Nanobody design against a Halorubrum DUF7344 protein

The target is a DUF7344 domain-containing protein from Halorubrum, possibly a single domain of it: MTAIQPTLWSRDNSVRLTVEDAVSVITNSRRRHIITLIEDRDEKMNVGELAEAIAAIEANKEIPEVSSEERKNVYIALTQLHLETLEESGAVTYHERSKHVDRGDTTSGLAQLIRHFESVCETETGNE

The starting nanobody, numbered sequentially like the target, is: EVQLVESGGGLVQAGGSLRLSCVASGIDDDLLDMAWYRQPPGNERDWVATIDPVDIYYADSVKGRFTVSRDNAKNTLYLQMNSLEPEDTATYYCWDNFNVIWGQGTLVTVSS

Folding the sequences together gives this model.
């Protein structure tokens, strides 16, 4: 038996999660939006900016049109629930002291899974 | 309208001290989550410190020299800067993470 070769997936975009863990992460629409936003950015996002962007997507509004209450509800959910869940799976890196969110080890792999589901599944807003 | 107005910047010799103020107006938010940032000439904004309901956090480069405090009665956030170095030269900005708003900035110049 030869020595185990280093695999390319340890140095590329592969997802190092069980199917169950990956599904658990992306079953929530807000977490899907978070992963997609972080994947599409070249730089880290402040949590407040992330909350504002998520609120705009969910409300189908432009960012200047997002209300304080809409931002507040998302901000609370991010800081108390979603960012911890995402960090535990490697979907983001959460810098709690500076309140910044950046890519994690599984961001790109999870984003690819999300795009695949979106290509074969119905969207929630499919009507006019 | 929400506004953040910084003040207290100026010219100081290395080793000196300054205290910056950030006065918040028009804010009707119960969540405390504010920060100080700085932008050195020709560079991007760098995080300096955060104050939230749980604790106060500092960037490694300023820990032990800078102190954040707040006067709730005046709706004012302070940054006490001691043992200033020329590398601390920057425009300092107040940031309200919840309301997603920046102050206009106050310039600090530390001469050698």
């Amino acid at each position: 038996m030869t020595a185990i070769q280093p695999t390319l997936w340890s140095r590329d975009n592969s997802v190092r999660l069980t199917v169950e863990d990956a599904v658990s992460v992306i079953t929530n629409s807000r977490r899907r939006h978070i992963i997609t936003l972080i994947e599409d950015r070249d730089e880290k996002m402040n949590v407040g900016e992330l909350a504002e962007a998520i609120a705009a997507i969910e409300a189908n509004k432009e960012i200047p049109e997002v209300s304080s209450e809409e931002r507040k509800n998302v901000y609370i959910a991010l800081t108390q629930l979603h960012l911890e869940t995402l960090e535990e799976s490697g979907a983001v890196t959460y810098h709690e002291r500076s309140k910044h969110v950046d890519r994690g080890d599984t961001t790109s792999g999870l984003a690819q899974l999300i795009r695949h589901f979106e290509s074969v599944c119905e969207t929630e807003t499919g009507n006019e | 309208e929400v506004q953040l107005v910084e003040s207290g910047g100026g010219l100081v010799q290395a080793g000196g001290s300054l205290r910056l103020s950030c006065v918040a107006s028009g804010i009707d938010d119960d969540l405390l989550d504010m920060a100080w940032y700085r932008q050195p000439p020709g560079n991007e904004r760098d995080w300096v410190a955060t104050i939230d309901p749980v604790d106060i956090y500092y960037a490694d480069s300023v820990k032990g020299r800078f102190t954040v405090s707040r006067d709730n009665a005046k709706n004012t956030l302070y940054l006490q800067m001691n043992s200033l170095e020329p590398e601390d030269t920057a425009t300092y900005y107040c940031w309200d993470n919840f309301n997603v708003i920046w102050g206009q900035g106050t310039l600090v110049t530390v001469s050698s």

All structures and binding effects here are model predictions, and experiments might show something different.

1. What happens with D33Y in the binder's CDR1 and N97Y in its CDR3? D33 hydrogen-bonds to target Y75 and forms a salt bridge with target K99, while N97 hydrogen-bonds to target N46, Y75 and the G48 backbone. The pair is predicted to weaken binding and is dropped. Y33 only rests against target Y75. Y97 lies against target N46, Y75 and K99 and bonds to the S98 backbone, but these gains apparently cannot repay the lost salt bridge and hydrogen bonds.

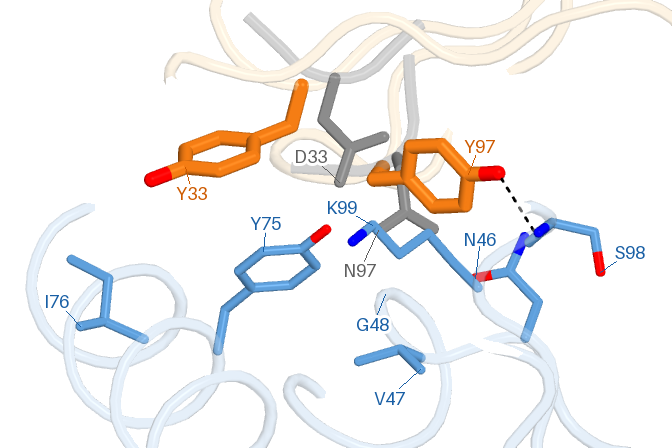
N97Y and D33Y near target N46, Y75 and K99, with old side chains gray, new ones orange and target residues blue. These views use one predicted model apiece and draw its polar contacts as dashes; a bond that most other predictions lack is treated as absent in the text.

2. How do the conservative swaps T50S in CDR2 and V100I in CDR3 fare? T50 bonds to the backbone of target R97 and touches target K99, and V100 sits against target G48 and E52 on a helix. By the model, this variant is less likely to bind, so it is set aside. S50 keeps the hydrogen bond but loses target K99, and I100 loses target E52. Either change of a single methyl group may loosen the fit.

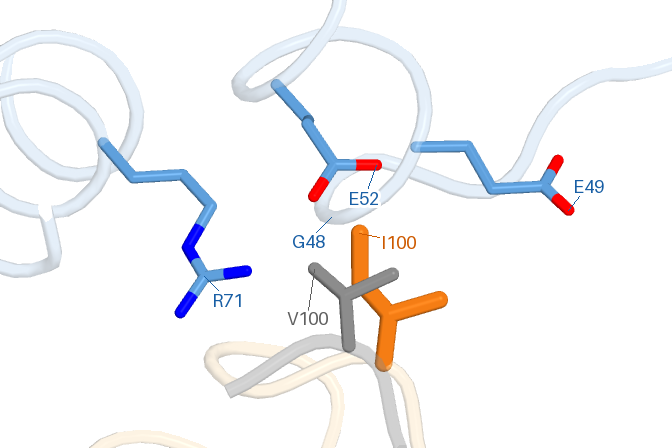
V100I beside target G48, E49, E52 and R71.

3. What does N99Y do in CDR3, where the binder's asparagine only grazes target R71? It is predicted to weaken binding sharply and is discarded. The model finds no reliable placement for the variant, so contacts cannot explain the result. A bulky ring may be ill suited to this spot.

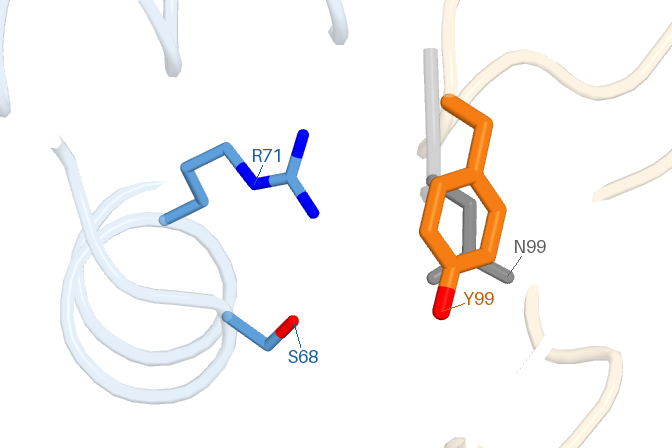
N99Y near target S68 and R71.

4. What if V100P puts a proline where the binder meets target G48 and E52? Predicted binding is essentially unchanged, and valine stays. Proline touches the same two residues, which suggests that another compact, nonpolar side chain can serve. Nearby, binder F98 gains a backbone hydrogen bond to target R71, while binder N97 loses its bond to target G48.

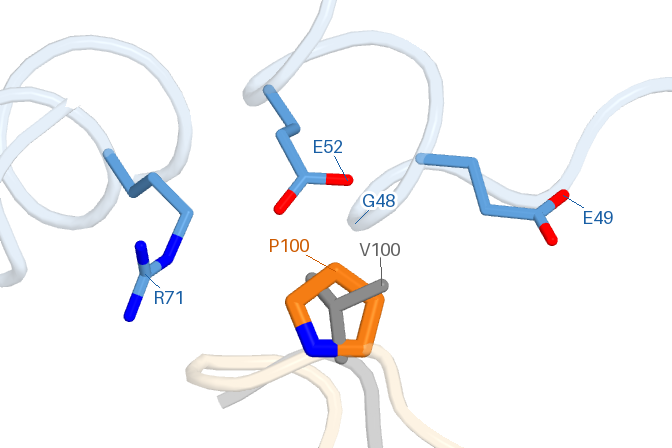
V100P beside target G48, E49, E52 and R71.

5. What comes of D55G in CDR2 together with N97F? D55 has no lasting contact with the target, whereas N97 bonds to target N46, G48 and Y75. The pair is predicted to strengthen binding, and both swaps enter the best design so far. F97 gives up those hydrogen bonds to nestle against target N46, Y75 and K99, and binder W95 now reaches target G48. A nonpolar ring plausibly suits the tyrosine ring and the lysine's carbon chain. G55 touches nothing, but its share cannot be separated out.

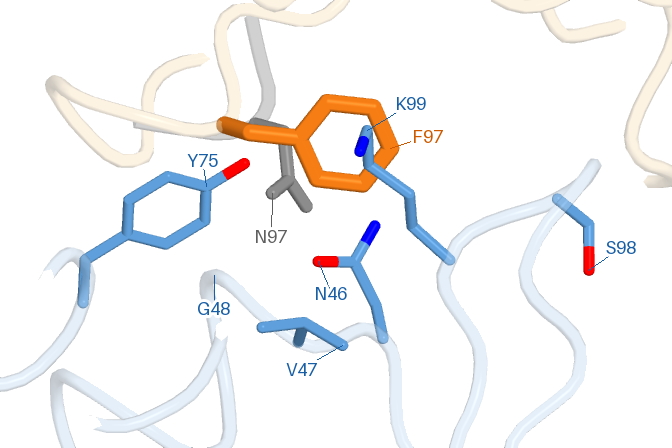
N97F among target N46, G48, Y75 and K99.

6. What is the effect of N99E, given that the binder's N99 now bonds to target R71 through its backbone? The model rates this variant more likely to bind, and E99 is carried forward. The glutamate forms a salt bridge with target R71 and a hydrogen bond with target S68. Unlike the tyrosine of step 3, it offers a negative charge to a positive patch, which probably explains the gain.

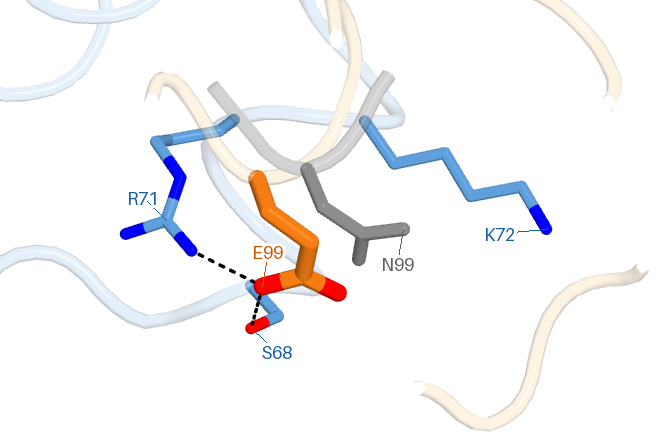
N99E beside target S68, R71 and K72.

7. How does the binder respond to T50L, F98W, E99D and V100P? T50 holds the target's R97 backbone, F98 lies on target K72 and Y75, E99 pairs with target S68 and R71, and V100 now touches target G48, E49, E52 and R71. The set is predicted to weaken binding greatly and is rejected. No dependable complex emerges. Leucine lacks threonine's hydroxyl and aspartate has less reach than glutamate, but either explanation is conjecture.

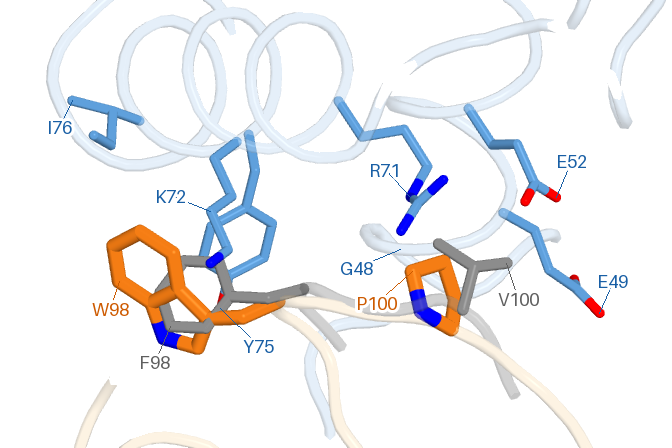
F98W and V100P near target G48, E52, R71, K72 and Y75.

8. What about D52Y in CDR2 with W95Y, E99G and V100T in CDR3? D52 and E99 form salt bridges with target K99 and R71 respectively, W95 covers target N46 and E49, and V100 rests by target G48. This variant is far less likely to bind, by the model, and is not kept. Its position on the target is uncertain, though removing two acids that paired with basic residues is a plausible cause.

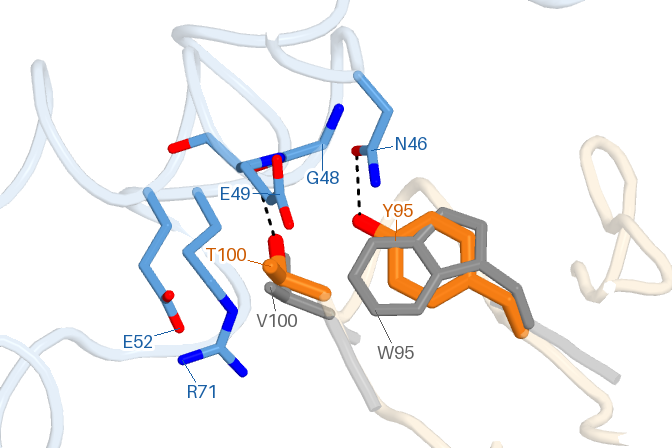
V100T and W95Y near target N46, G48, E49, E52 and R71.

9. Where do D33T, D52T, F97I and F98L lead? The binder's two aspartates both pair with target K99, and its two phenylalanines both lie against target Y75. Together the swaps are predicted to weaken binding severely, and none is retained. The model cannot settle on a bound arrangement. Both the charge around the lysine and the rings around the tyrosine are gone, and either loss could matter.

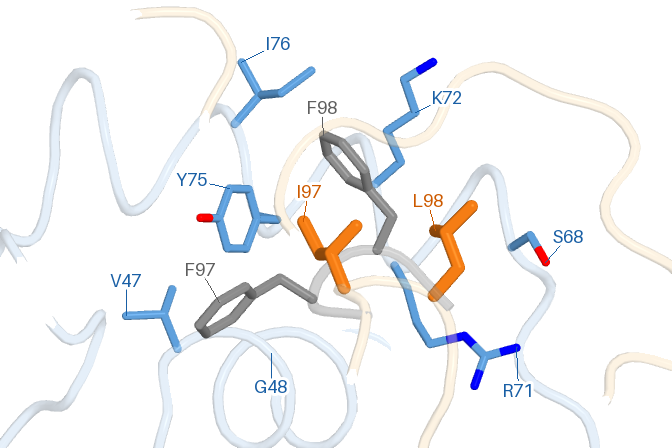
F97I and F98L near target G48, R71, K72 and Y75.

10. What follows from T50Q, D52E, W95T and F97Y? T50, D52 and F97 all touch target K99, and W95 lies over target N46 and E49. The model makes binding much less likely, so the best design so far stands. There is no trustworthy complex to inspect. Longer side chains might crowd the lysine, and threonine offers far less surface than tryptophan.

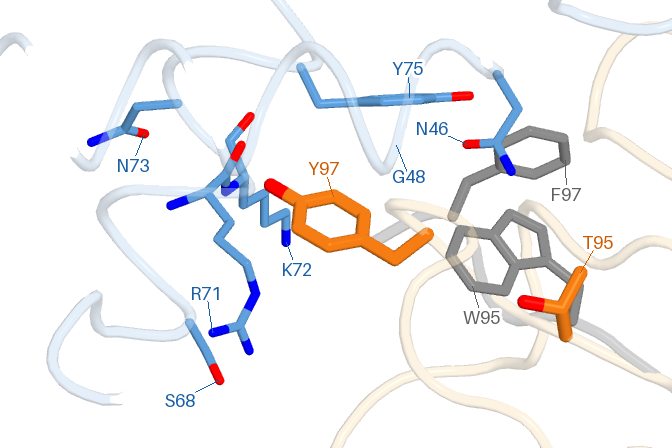
F97Y and W95T, overlaid on the earlier design's pose, near target N46, G48 and Y75.

11. What results from D30G and L32G in CDR1 with P53D and I56A in CDR2, when none of the four old residues has a steady hold on the target? The combination is predicted to strengthen binding, and all four join the best design so far. The new residues make no steady contact either, although binder D33 now lies against target K99. The contacts explain little here, but the loops may settle more easily around the lysine.

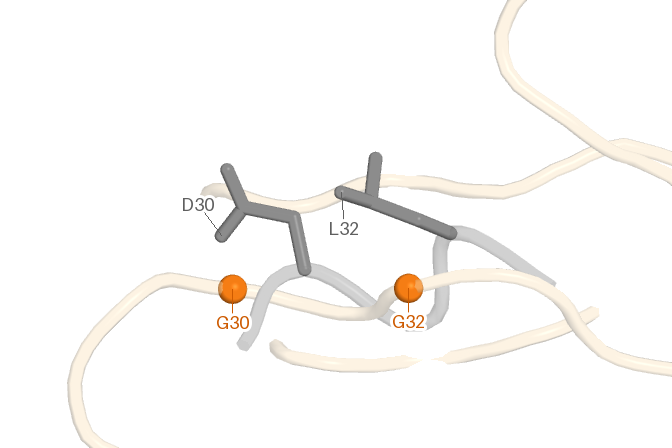
D30G and L32G, with no target residue close enough to be drawn.

12. What does Y58F do in CDR2, where the binder's Y58 bonds through its backbone to target R97? The variant is about as likely to bind as before, by the model, and tyrosine stays. F58 makes the same backbone bond, so the hydroxyl appears dispensable.

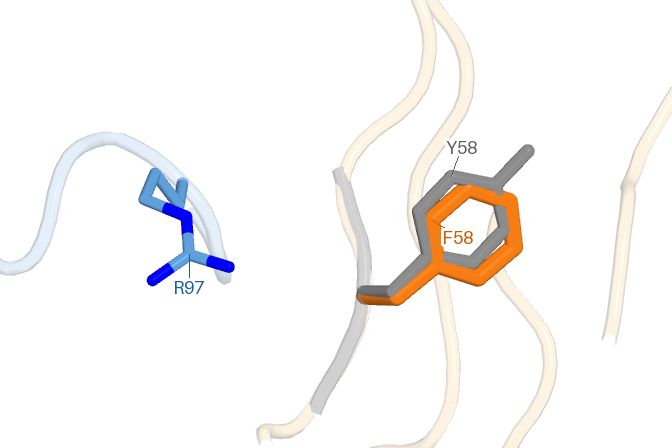
Y58F beside target R97.

13. How do T50K, Y57T, F97N and V100L work out? T50 and Y57 in CDR2 meet target R97, F97 sits among target N46, Y75 and K99, and V100 lies by target G48 and E52. A large weakening of binding is predicted, and the set is abandoned. With no convincing placement, the cause stays open, but a lysine introduced near target R97 and K99 could be repelled.

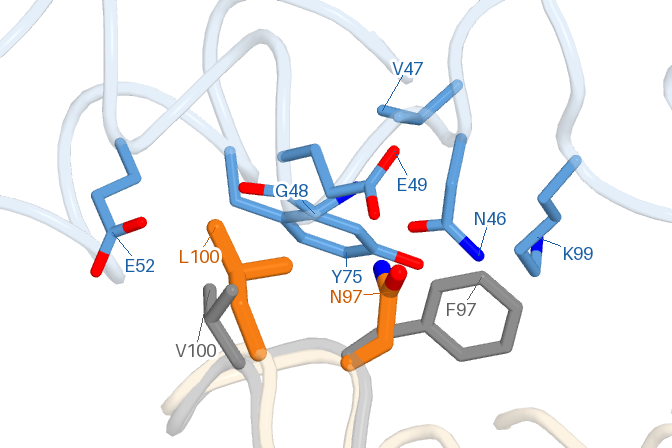
F97N and V100L, overlaid on the earlier design's pose, near target N46, G48, E52, Y75 and K99.

14. What is the result of Y57F, F97N, F98W and E99D? Y57 leans on target R97, F97 and F98 share target Y75, and E99 engages target S68 and R71. By the model, the variant is much less likely to bind, and it goes no further. F57 and W98 keep their side-chain contacts, but W98 lacks the backbone bond to target R71, and D99 keeps the salt bridge while missing target S68. N97 bonds to the target's G48 backbone yet leaves target K99, against which binder D33, T50 and D52 also stop packing. That looser grip on the lysine may account for much of the loss.

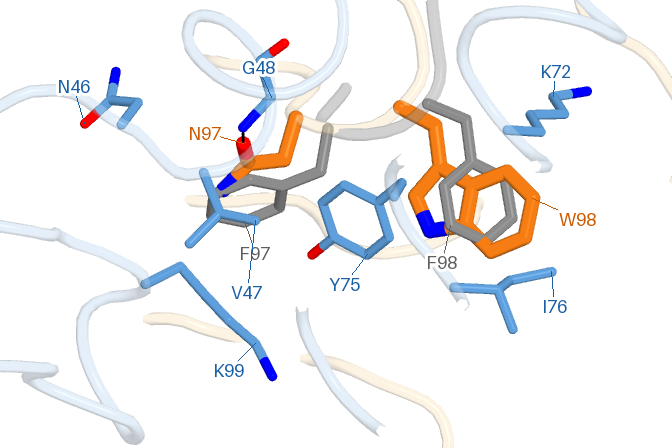
F97N and F98W near target N46, G48, K72, Y75 and K99.

15. What happens with D52S, Y58F, F97Y and F98R? D52 pairs with target K99, Y58 bonds to target R97, F97 touches target N46, Y75 and K99, and F98 contacts target R71, K72 and Y75. These swaps are predicted to weaken binding markedly and are left behind. Y97 keeps its neighbors and adds a bond to the target's S98 backbone, but S52 only brushes the lysine, F58 loses contact and R98 retains only target Y75. Binder Y37 and W95 also lose hydrogen bonds to target N46. Removing an acid and adding a base probably suits this positive surface poorly.

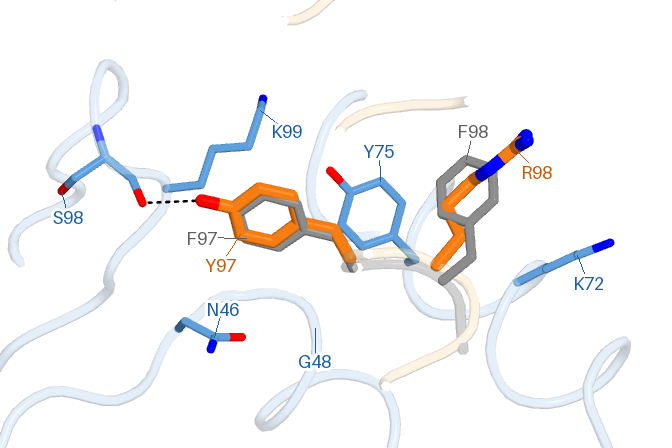
F97Y and F98R near target N46, K72, Y75, S98 and K99.

16. How does the combination D33S, D52E, Y57V and F97Y fare? D33 bonds to target Y75, D33, D52 and F97 surround target K99, and Y57 rests on target R97. Binding becomes far less likely, by the model, so nothing is adopted. Binder E52 keeps the salt bridge and bonds to target Y75, V57 still touches target R97, and Y97 again bonds to the target's S98 backbone. However, S33 loses its hydrogen bond, and binder positions 33, 50 and 52 no longer press against target K99. Keeping a charge pair apparently does not make up for losing the close fit.

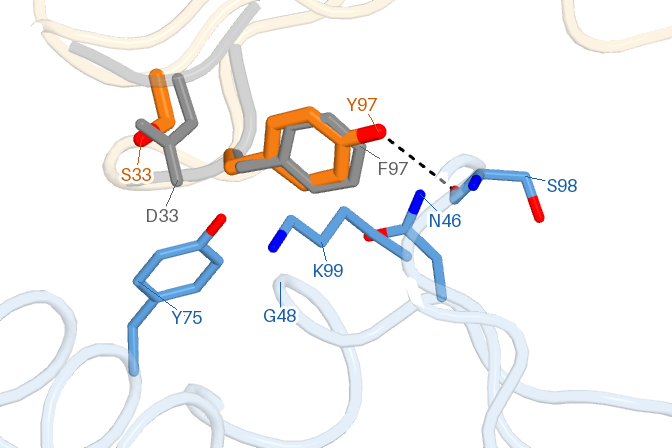
F97Y and D33S near target N46, Y75, S98 and K99.

17. What do Y58F, A59E, F97Q and E99S bring? Y58 bonds to target R97, neighboring A59 has no steady contact, F97 lies against target N46, Y75 and K99, and E99 holds target S68 and R71. The group is predicted to weaken binding and is not kept. Neither F58 nor E59 holds the target. Q97 bonds to target N46 and the G48 backbone but leaves target K99, and S99 merely skims target R71. The missing ring and salt bridge are the likeliest reasons.

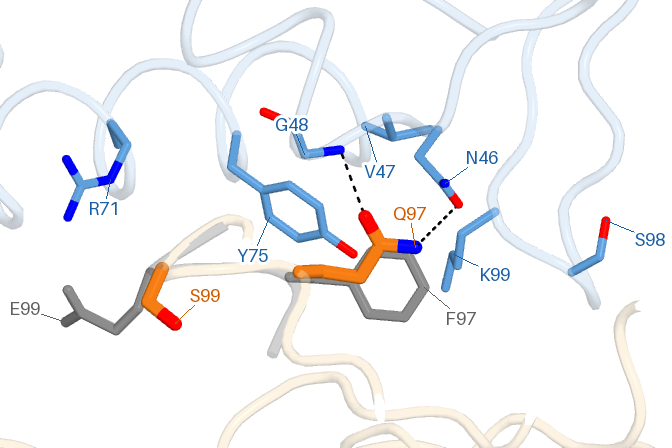
F97Q and E99S near target N46, G48, R71, Y75 and K99.

The best design overall comes from step 11 and carries D30G, L32G, P53D, D55G, I56A, N97F and N99E. The model places it confidently and rates it far more likely to bind than the start. Its sequence is: EVQLVESGGGLVQAGGSLRLSCVASGIDDGLGDMAWYRQPPGNERDWVATIDDVGAYYADSVKGRFTVSRDNAKNTLYLQMNSLEPEDTATYYCWDFFEVIWGQGTLVTVSS

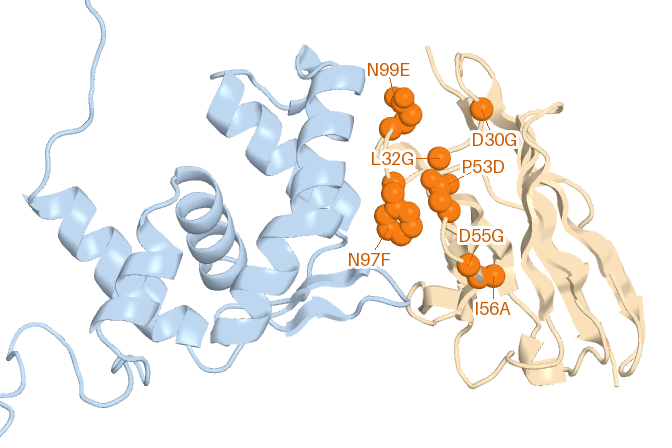
The whole final complex, with the target pale blue, the binder pale orange and side chains that differ from the start as orange spheres.

The predictions favor a binder that brings acids to this target's basic residues and rings to its Y75. Binder D33, T50, D52 and F97 enclose target K99, with D52 supplying the salt bridge, while F97 and F98 lie against target Y75. The clearest single preference is glutamate at binder position 99, which reaches both target S68 and R71. Binder W95 covers target N46 and E49, and a compact nonpolar residue at 100 fits by target G48 and E52. Binder Y37 bonds to target N46 and H100, and W47, Y57 and the backbone of position 58 hold the target loop around R97.

The predictions argue against tyrosine at binder position 99. More tentatively, since these swaps come only in groups, they disfavor removing the acids at 33 and 52, adding positive charge at 50 or 98, and replacing F97 with a polar residue or even tyrosine. Loop positions away from the target also deserve attention, because changing them can strengthen predicted binding with no direct contact.